Interviewer: The target is a DUF3853 family protein from Weeksellaceae, possibly one domain of it: MKHIDSKTLLLNLTVEEFLEVSKKIIADENYAYGLKGLAKFLGCSRSKASEMKSSGMLDEAIIQSGNIIIIDKKKALELLRKK

The starting minibinder has 94 residues: SLFNFDEKNMTMEKLIKFTRERLKELLKNIKKLSKKEKKEIVEDLVKRFEKYLKKKKVKEAAAVIKNFPKKFDDDDLEDKAEFLADVLEHVLNQ

In silico complex, binder last:
Amino acid sequence: MKHIDSKTLLLNLTVEEFLEVSKKIIADENYAYGLKGLAKFLGCSRSKASEMKSSGMLDEAIIQSGNIIIIDKKKALELLRKK
Amino acid sequence: SLFNFDEKNMTMEKLIKFTRERLKELLKNIKKLSKKEKKEIVEDLVKRFEKYLKKKKVKEAAAVIKNFPKKFDDDDLEDKAEFLADVLEHVLNQ
Repeated sequence: MKHIDSKTLLLNLTVEEFLEVSKKIIADENYAYGLKGLAKFLGCSRSKASEMKSSGMLDEAIIQSGNIIIIDKKKALELLRKK
Repeated sequence: SLFNFDEKNMTMEKLIKFTRERLKELLKNIKKLSKKEKKEIVEDLVKRFEKYLKKKKVKEAAAVIKNFPKKFDDDDLEDKAEFLADVLEHVLNQ
């Protein structure tokens, strides 16, 4: 079970489990946070990042729980390289 | 507020401890601050965070965490503090 995708686990986590996952996300350079983090990662405005997010093209790289938006940068790059 | 999320043994004490440890980690690599300055900053932030929590002012408590990095001109610190603040606010509103 320890190899289950952390994105899937965020949907059903207790508060304590959510805090533990958040600790790991903070420590890992592969993750970006929020539309601000996405914009910084993409090298674009926050407005453009919002457009790209709502297009659905990055959905497989994005984990969202309420207002918490986390981006898997490696997966996002894979998605951006596909046409 | 805090009392609304005490399910699964999460207490105010545990949340304060979590926050203190995360703030220590965020400041760990800020080389322009001495070890003493880092400790003083962490304890000031924790004291202010706890004060707002006791008043059930969740947004204000989160803002303490979100806004402290602005004077350090460190983009990575700002991003991580913003994430931590939003995580704490999310948990407190559960």

Where do they meet?

Designer: Mainly along a target helix. The binder's helix 4 lays Phe83, Leu84, Val87, His90 and Val91 across a largely hydrophobic surface, including target Phe18, Ile26, Tyr33 and Ile68. Binder Asp75, Asp79 and Glu82 form salt bridges with target Lys36 or Lys40, while helix 1 covers target Leu19 and Lys23. Every structure and outcome here is a computational prediction, not a measurement.

Interviewer: Each design mutates the best binder so far, the template. What comes of Phe18Met, Asp75Phe and Phe83Tyr?

Designer: That design is predicted to bind far worse. Originally, binder Phe18 touches target Leu19, Asp75 pairs with target Lys40, and Phe83 nestles among mostly hydrophobic side chains. Losing the charge or burying a hydroxyl could be costly, but no reliable pose emerges, and the effects are inseparable.

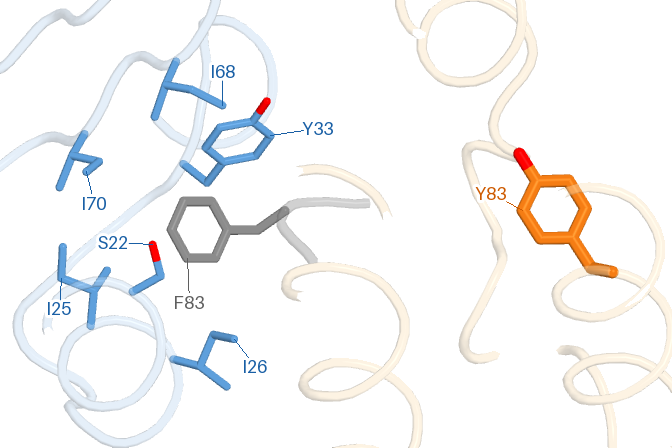
Phe83Tyr laid onto the template's pose near target Ile26, Tyr33 and Ile70, with the old side chain gray, the new orange and target residues blue. Only one of the repeated predictions is pictured each time, with dashes for its possible hydrogen bonds; the text follows the consensus of the predictions, so the two can differ.

Interviewer: What about Phe18Ile, Lys80His and Leu84Trp?

Designer: Together they are expected to hurt badly. Binder Leu84 rests on target Ile26, where tryptophan may be too bulky. However, the variant cannot be placed with confidence, and either accompanying mutation could be responsible.

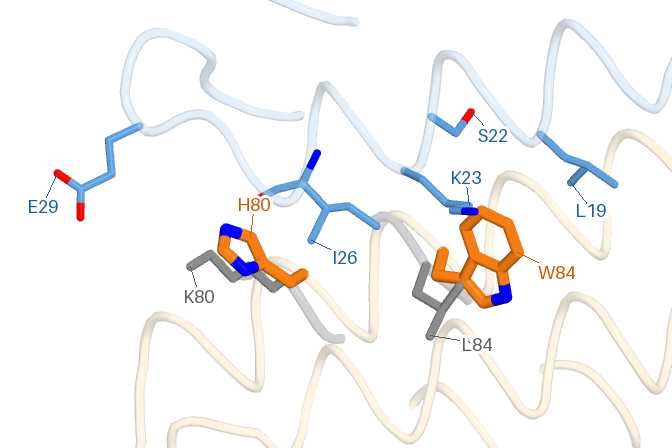
Leu84Trp and Lys80His near target Ser22, Ile26 and Glu29.

Interviewer: And Lys80Ile alone?

Designer: It is predicted to bind far worse. Binder Lys80 only grazes target Ile26 and Glu29, yet replacing it leaves no dependable pose. Its charge may complement that glutamate, though such light contacts hardly explain the loss.

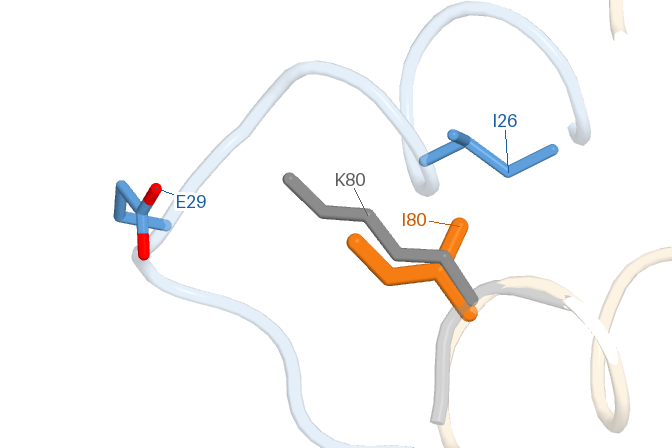
Lys80Ile laid onto the template's pose beside target Ile26 and Glu29.

Interviewer: What does His90Glu do?

Designer: Predicted binding stays about the same. Glutamate lies against target Phe18 and Ile68 just as histidine does, suggesting that neither polar side chain has an advantage on this hydrophobic patch.

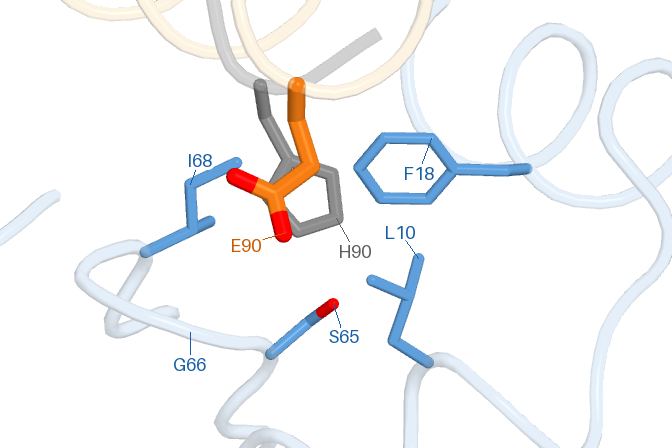
His90Glu beside target Phe18 and Ile68.

Interviewer: A turn earlier on that helix, Asp86His?

Designer: Little change is expected. Aspartate hydrogen-bonds to target Tyr33, whereas histidine merely brushes target Asn67 and Ile68, so that bond seems dispensable. The starting design remains the template.

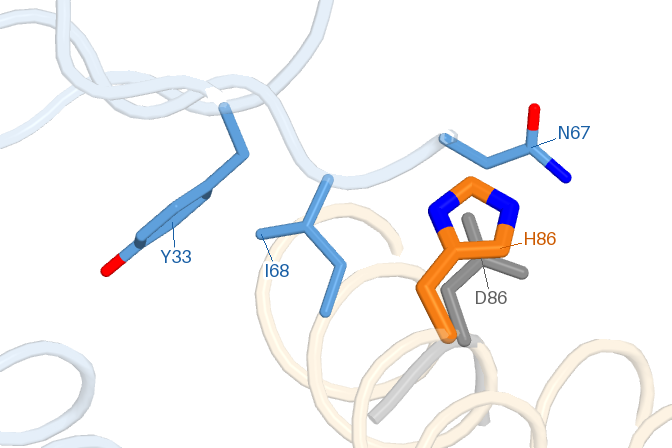
Asp86His near target Tyr33, Asn67 and Ile68.

Interviewer: How does Arg22Tyr with Asp86Phe fare?

Designer: The pair is predicted to bind worse. Tyrosine removes a positive charge beside target Lys23, reaches target Ile26 and hydrogen-bonds to the backbone of target Ser22. Phenylalanine trades target Tyr33 for Asn67 and Ile68, and binder Asp75 loses its salt bridge. The losses may outweigh the gains, but neither mutation is isolated.

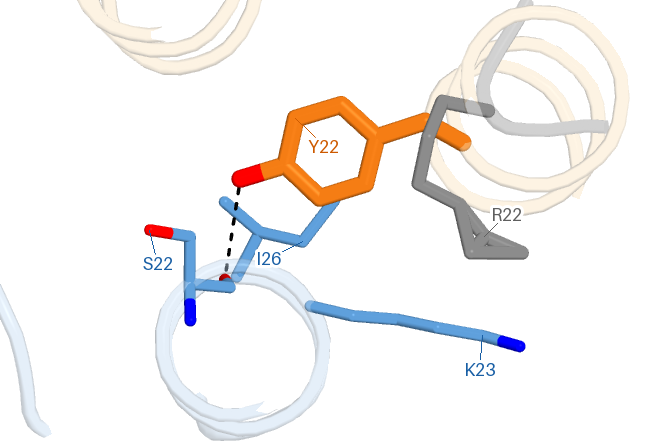
Arg22Tyr beside target Ser22, Lys23 and Ile26.

Interviewer: And Arg22Trp with His90Phe?

Designer: This design is predicted to bind better and becomes the template. Tryptophan covers target Ser22, Lys23 and Ile26 without arginine's like charge. Phenylalanine keeps target Phe18 and Ile68 while adding Leu10 and Ser65. Broader nonpolar packing and less repulsion are plausible reasons, though the credit belongs to the pair.

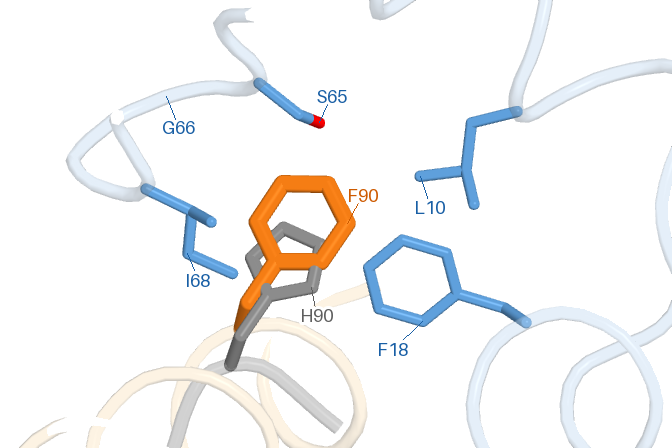
His90Phe among target Leu10, Phe18, Ser65 and Ile68.

Interviewer: On that template, what happens with Phe83Trp?

Designer: It is expected to hurt greatly. Phenylalanine sits among target Ser22, Ile26, Tyr33 and Ile70. Tryptophan adds target Ile25, Ile68 and a backbone hydrogen bond to Ile69, but binder Asp75 loses target Lys40, and binder Glu82 loses target Tyr33. The larger ring may unseat its neighbours, so extra contacts need not mean a better fit.

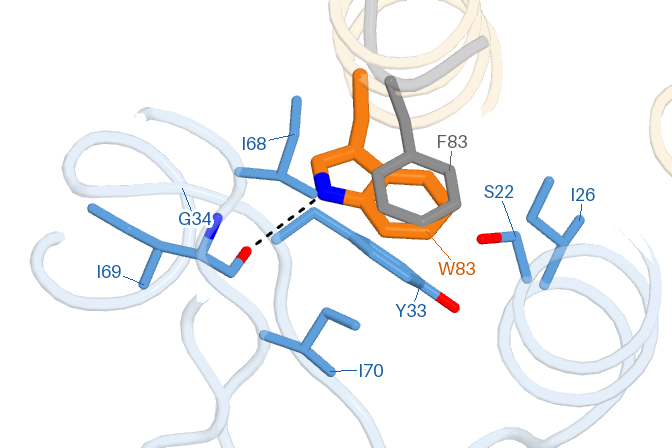
Phe83Trp among target Ile26, Tyr33, Ile69 and Ile70.

Interviewer: What of Glu82Pro, Phe83Ala and Val91Leu?

Designer: Far worse binding is predicted, with no trustworthy pose. In the template, Glu82 touches target Tyr33, Phe83 fills its pocket, and Val91 meets target Val15, Phe18 and Leu19. Proline could distort helix 4, alanine could leave a cavity, and leucine could crowd its site.

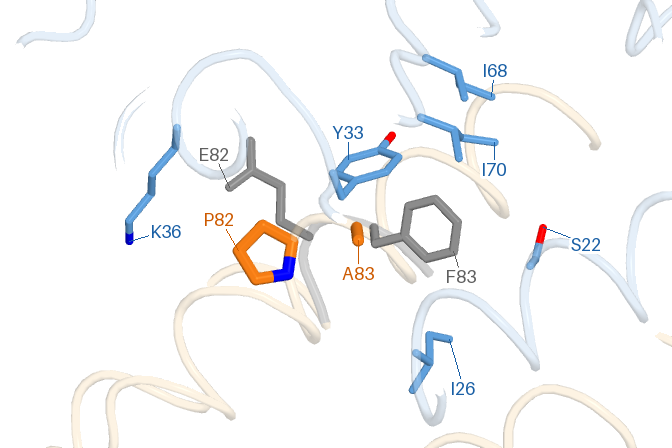
Phe83Ala and Glu82Pro near target Ile26, Tyr33, Lys36 and Ile70.

Interviewer: Val87Met by itself?

Designer: That mutation is expected to hurt severely. Valine contacts target Ser22 and Ile68; methionine exchanges the serine for target Phe18. Binder Asp75 and Glu82 again lose their partners, hinting that a longer side chain shifts how the helix sits.

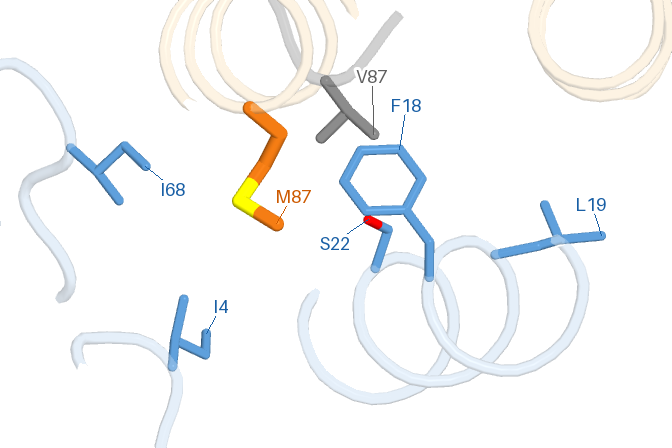
Val87Met near target Phe18, Ser22 and Ile68.

Interviewer: Back on helix 1, what about Trp22Gln?

Designer: It is predicted to bind about as well. Glutamine gives up target Ser22 but retains Lys23 and Ile26, so an aromatic ring appears unnecessary here. The template keeps tryptophan.

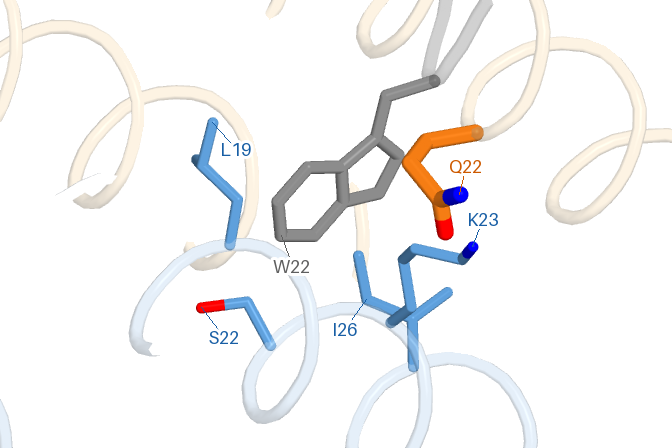
Trp22Gln beside target Ser22, Lys23 and Ile26.

Interviewer: And Met12Ala?

Designer: It is expected to help, and is carried forward. Neither side chain touches the target consistently. Elsewhere, binder Glu21 gains a salt bridge to target Lys23 and binder Trp22 a hydrogen bond to the backbone of target Leu19, while some contacts with target Tyr33 disappear. Helix 1 may settle differently, but no direct contact explains the gain.

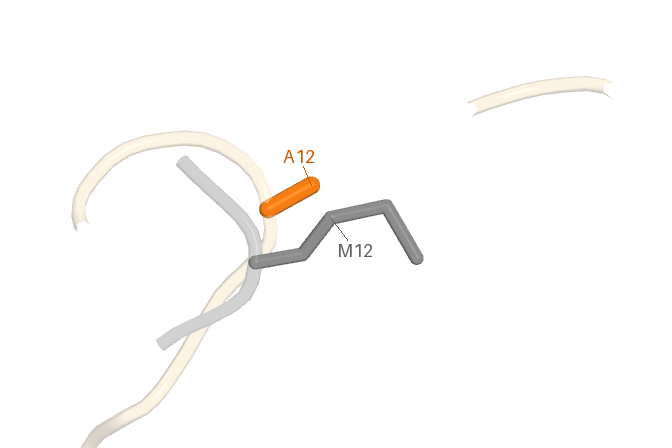
Met12Ala, with no target residue close enough to draw.

Interviewer: How about Asn4Leu, Phe18Tyr and Asn67Asp?

Designer: The design is predicted to bind better, so all three join the template. Tyrosine preserves phenylalanine's packing against target Glu16, Leu19 and Glu20 and adds hydrogen bonds to both glutamates. Binder Lys80 also gains a salt bridge with target Glu29. Binder positions 4 and 67 make no lasting target contact, making the hydroxyl a likely contributor, although no design isolates it.

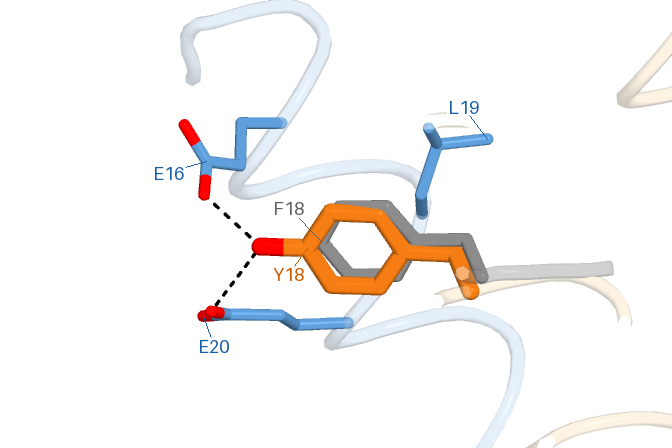
Phe18Tyr beside target Glu16, Leu19 and Glu20.

Interviewer: What follows from Trp22Tyr with Val87Met?

Designer: They are predicted to make binding far worse. Tyrosine keeps the backbone bond to target Leu19, and methionine keeps valine's partners, but binder Glu25 and Leu26 lose target Lys23 and Ile26, respectively. Methionine is suspect given its earlier result, though tyrosine may contribute.

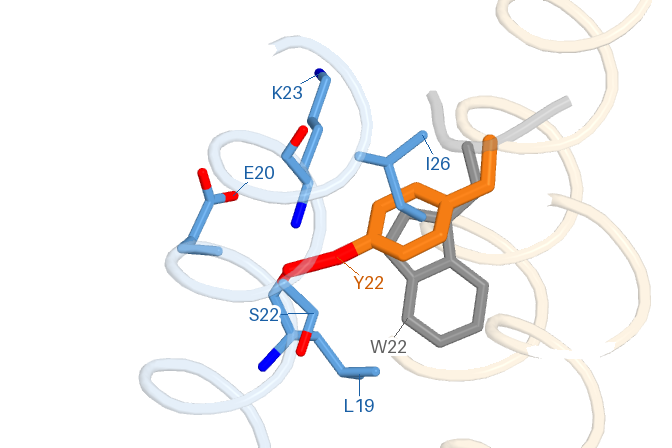
Trp22Tyr near target Leu19, Lys23 and Ile26.

Interviewer: And Phe3Leu with Lys80Asn?

Designer: These are expected to hurt a great deal. In a binder loop, Leu3 picks up target Leu13 and Phe18. However, binder Lys80 pairs with target Glu29, lies against Tyr33 and hydrogen-bonds to the backbone of Ile26, whereas asparagine only touches that isoleucine. Losing lysine's reach and charge probably matters, consistent with Lys80Ile.

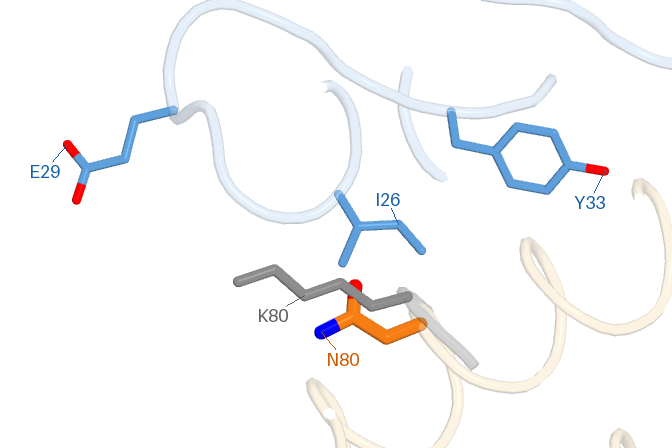
Lys80Asn beside target Ile26, Glu29 and Tyr33.

Interviewer: What about Leu4Pro, Tyr18Ser and Leu84Lys?

Designer: This combination is predicted to bind far worse, and its placement is uncertain. Serine probably cannot replace binder Tyr18's packing and glutamate bonds, while lysine brings charge where Leu84 meets target Ser22 and Ile26. Proline might also alter the binder's loop. Their separate effects are unknown.

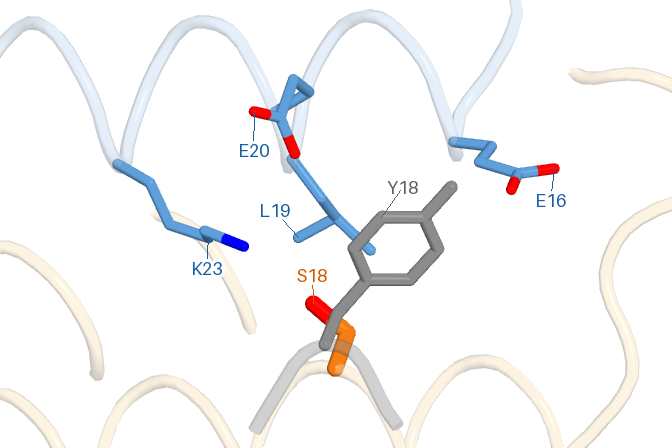
Tyr18Ser near target Glu16, Leu19 and Glu20.

Interviewer: Which design is best overall?

Designer: The one carrying Asn4Leu, Met12Ala, Phe18Tyr, Arg22Trp, Asn67Asp and His90Phe. It is predicted to bind far better than the start, with a confidently modelled interface: SLFLFDEKNMTAEKLIKYTREWLKELLKNIKKLSKKEKKEIVEDLVKRFEKYLKKKKVKEAAAVIKDFPKKFDDDDLEDKAEFLADVLEFVLNQ

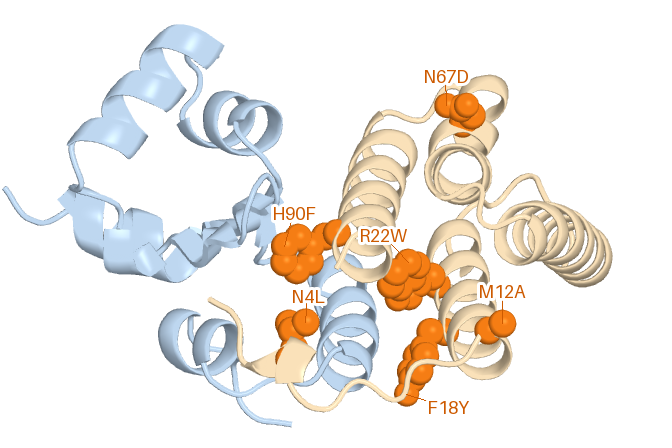
The final complex, with the target pale blue, the binder pale orange and mutated side chains as orange spheres.

Interviewer: So what does this target want from a binder?

Designer: The predictions favor a closely fitted hydrophobic face on binder helix 4: Phe83 in the pocket by target Ile26 and Tyr33, Leu84 alongside, compact Val87 and Val91, and Phe90 over target Phe18 and Ile68. At the edge, they favor complementary charges, with binder Lys80 facing target Glu29 and binder Asp79, never varied, facing target Lys36 and Lys40.

On helix 1, they favor Tyr18 against the target's glutamates, alanine over methionine at 12, and tryptophan or glutamine at 22, both uncharged beside target Lys23. The clearest things to avoid in the binder are enlarging Phe83 to tryptophan, lengthening Val87 to methionine and replacing Lys80. Bulk or charge at 84 also looks unfavorable, though that evidence comes only from combined mutations.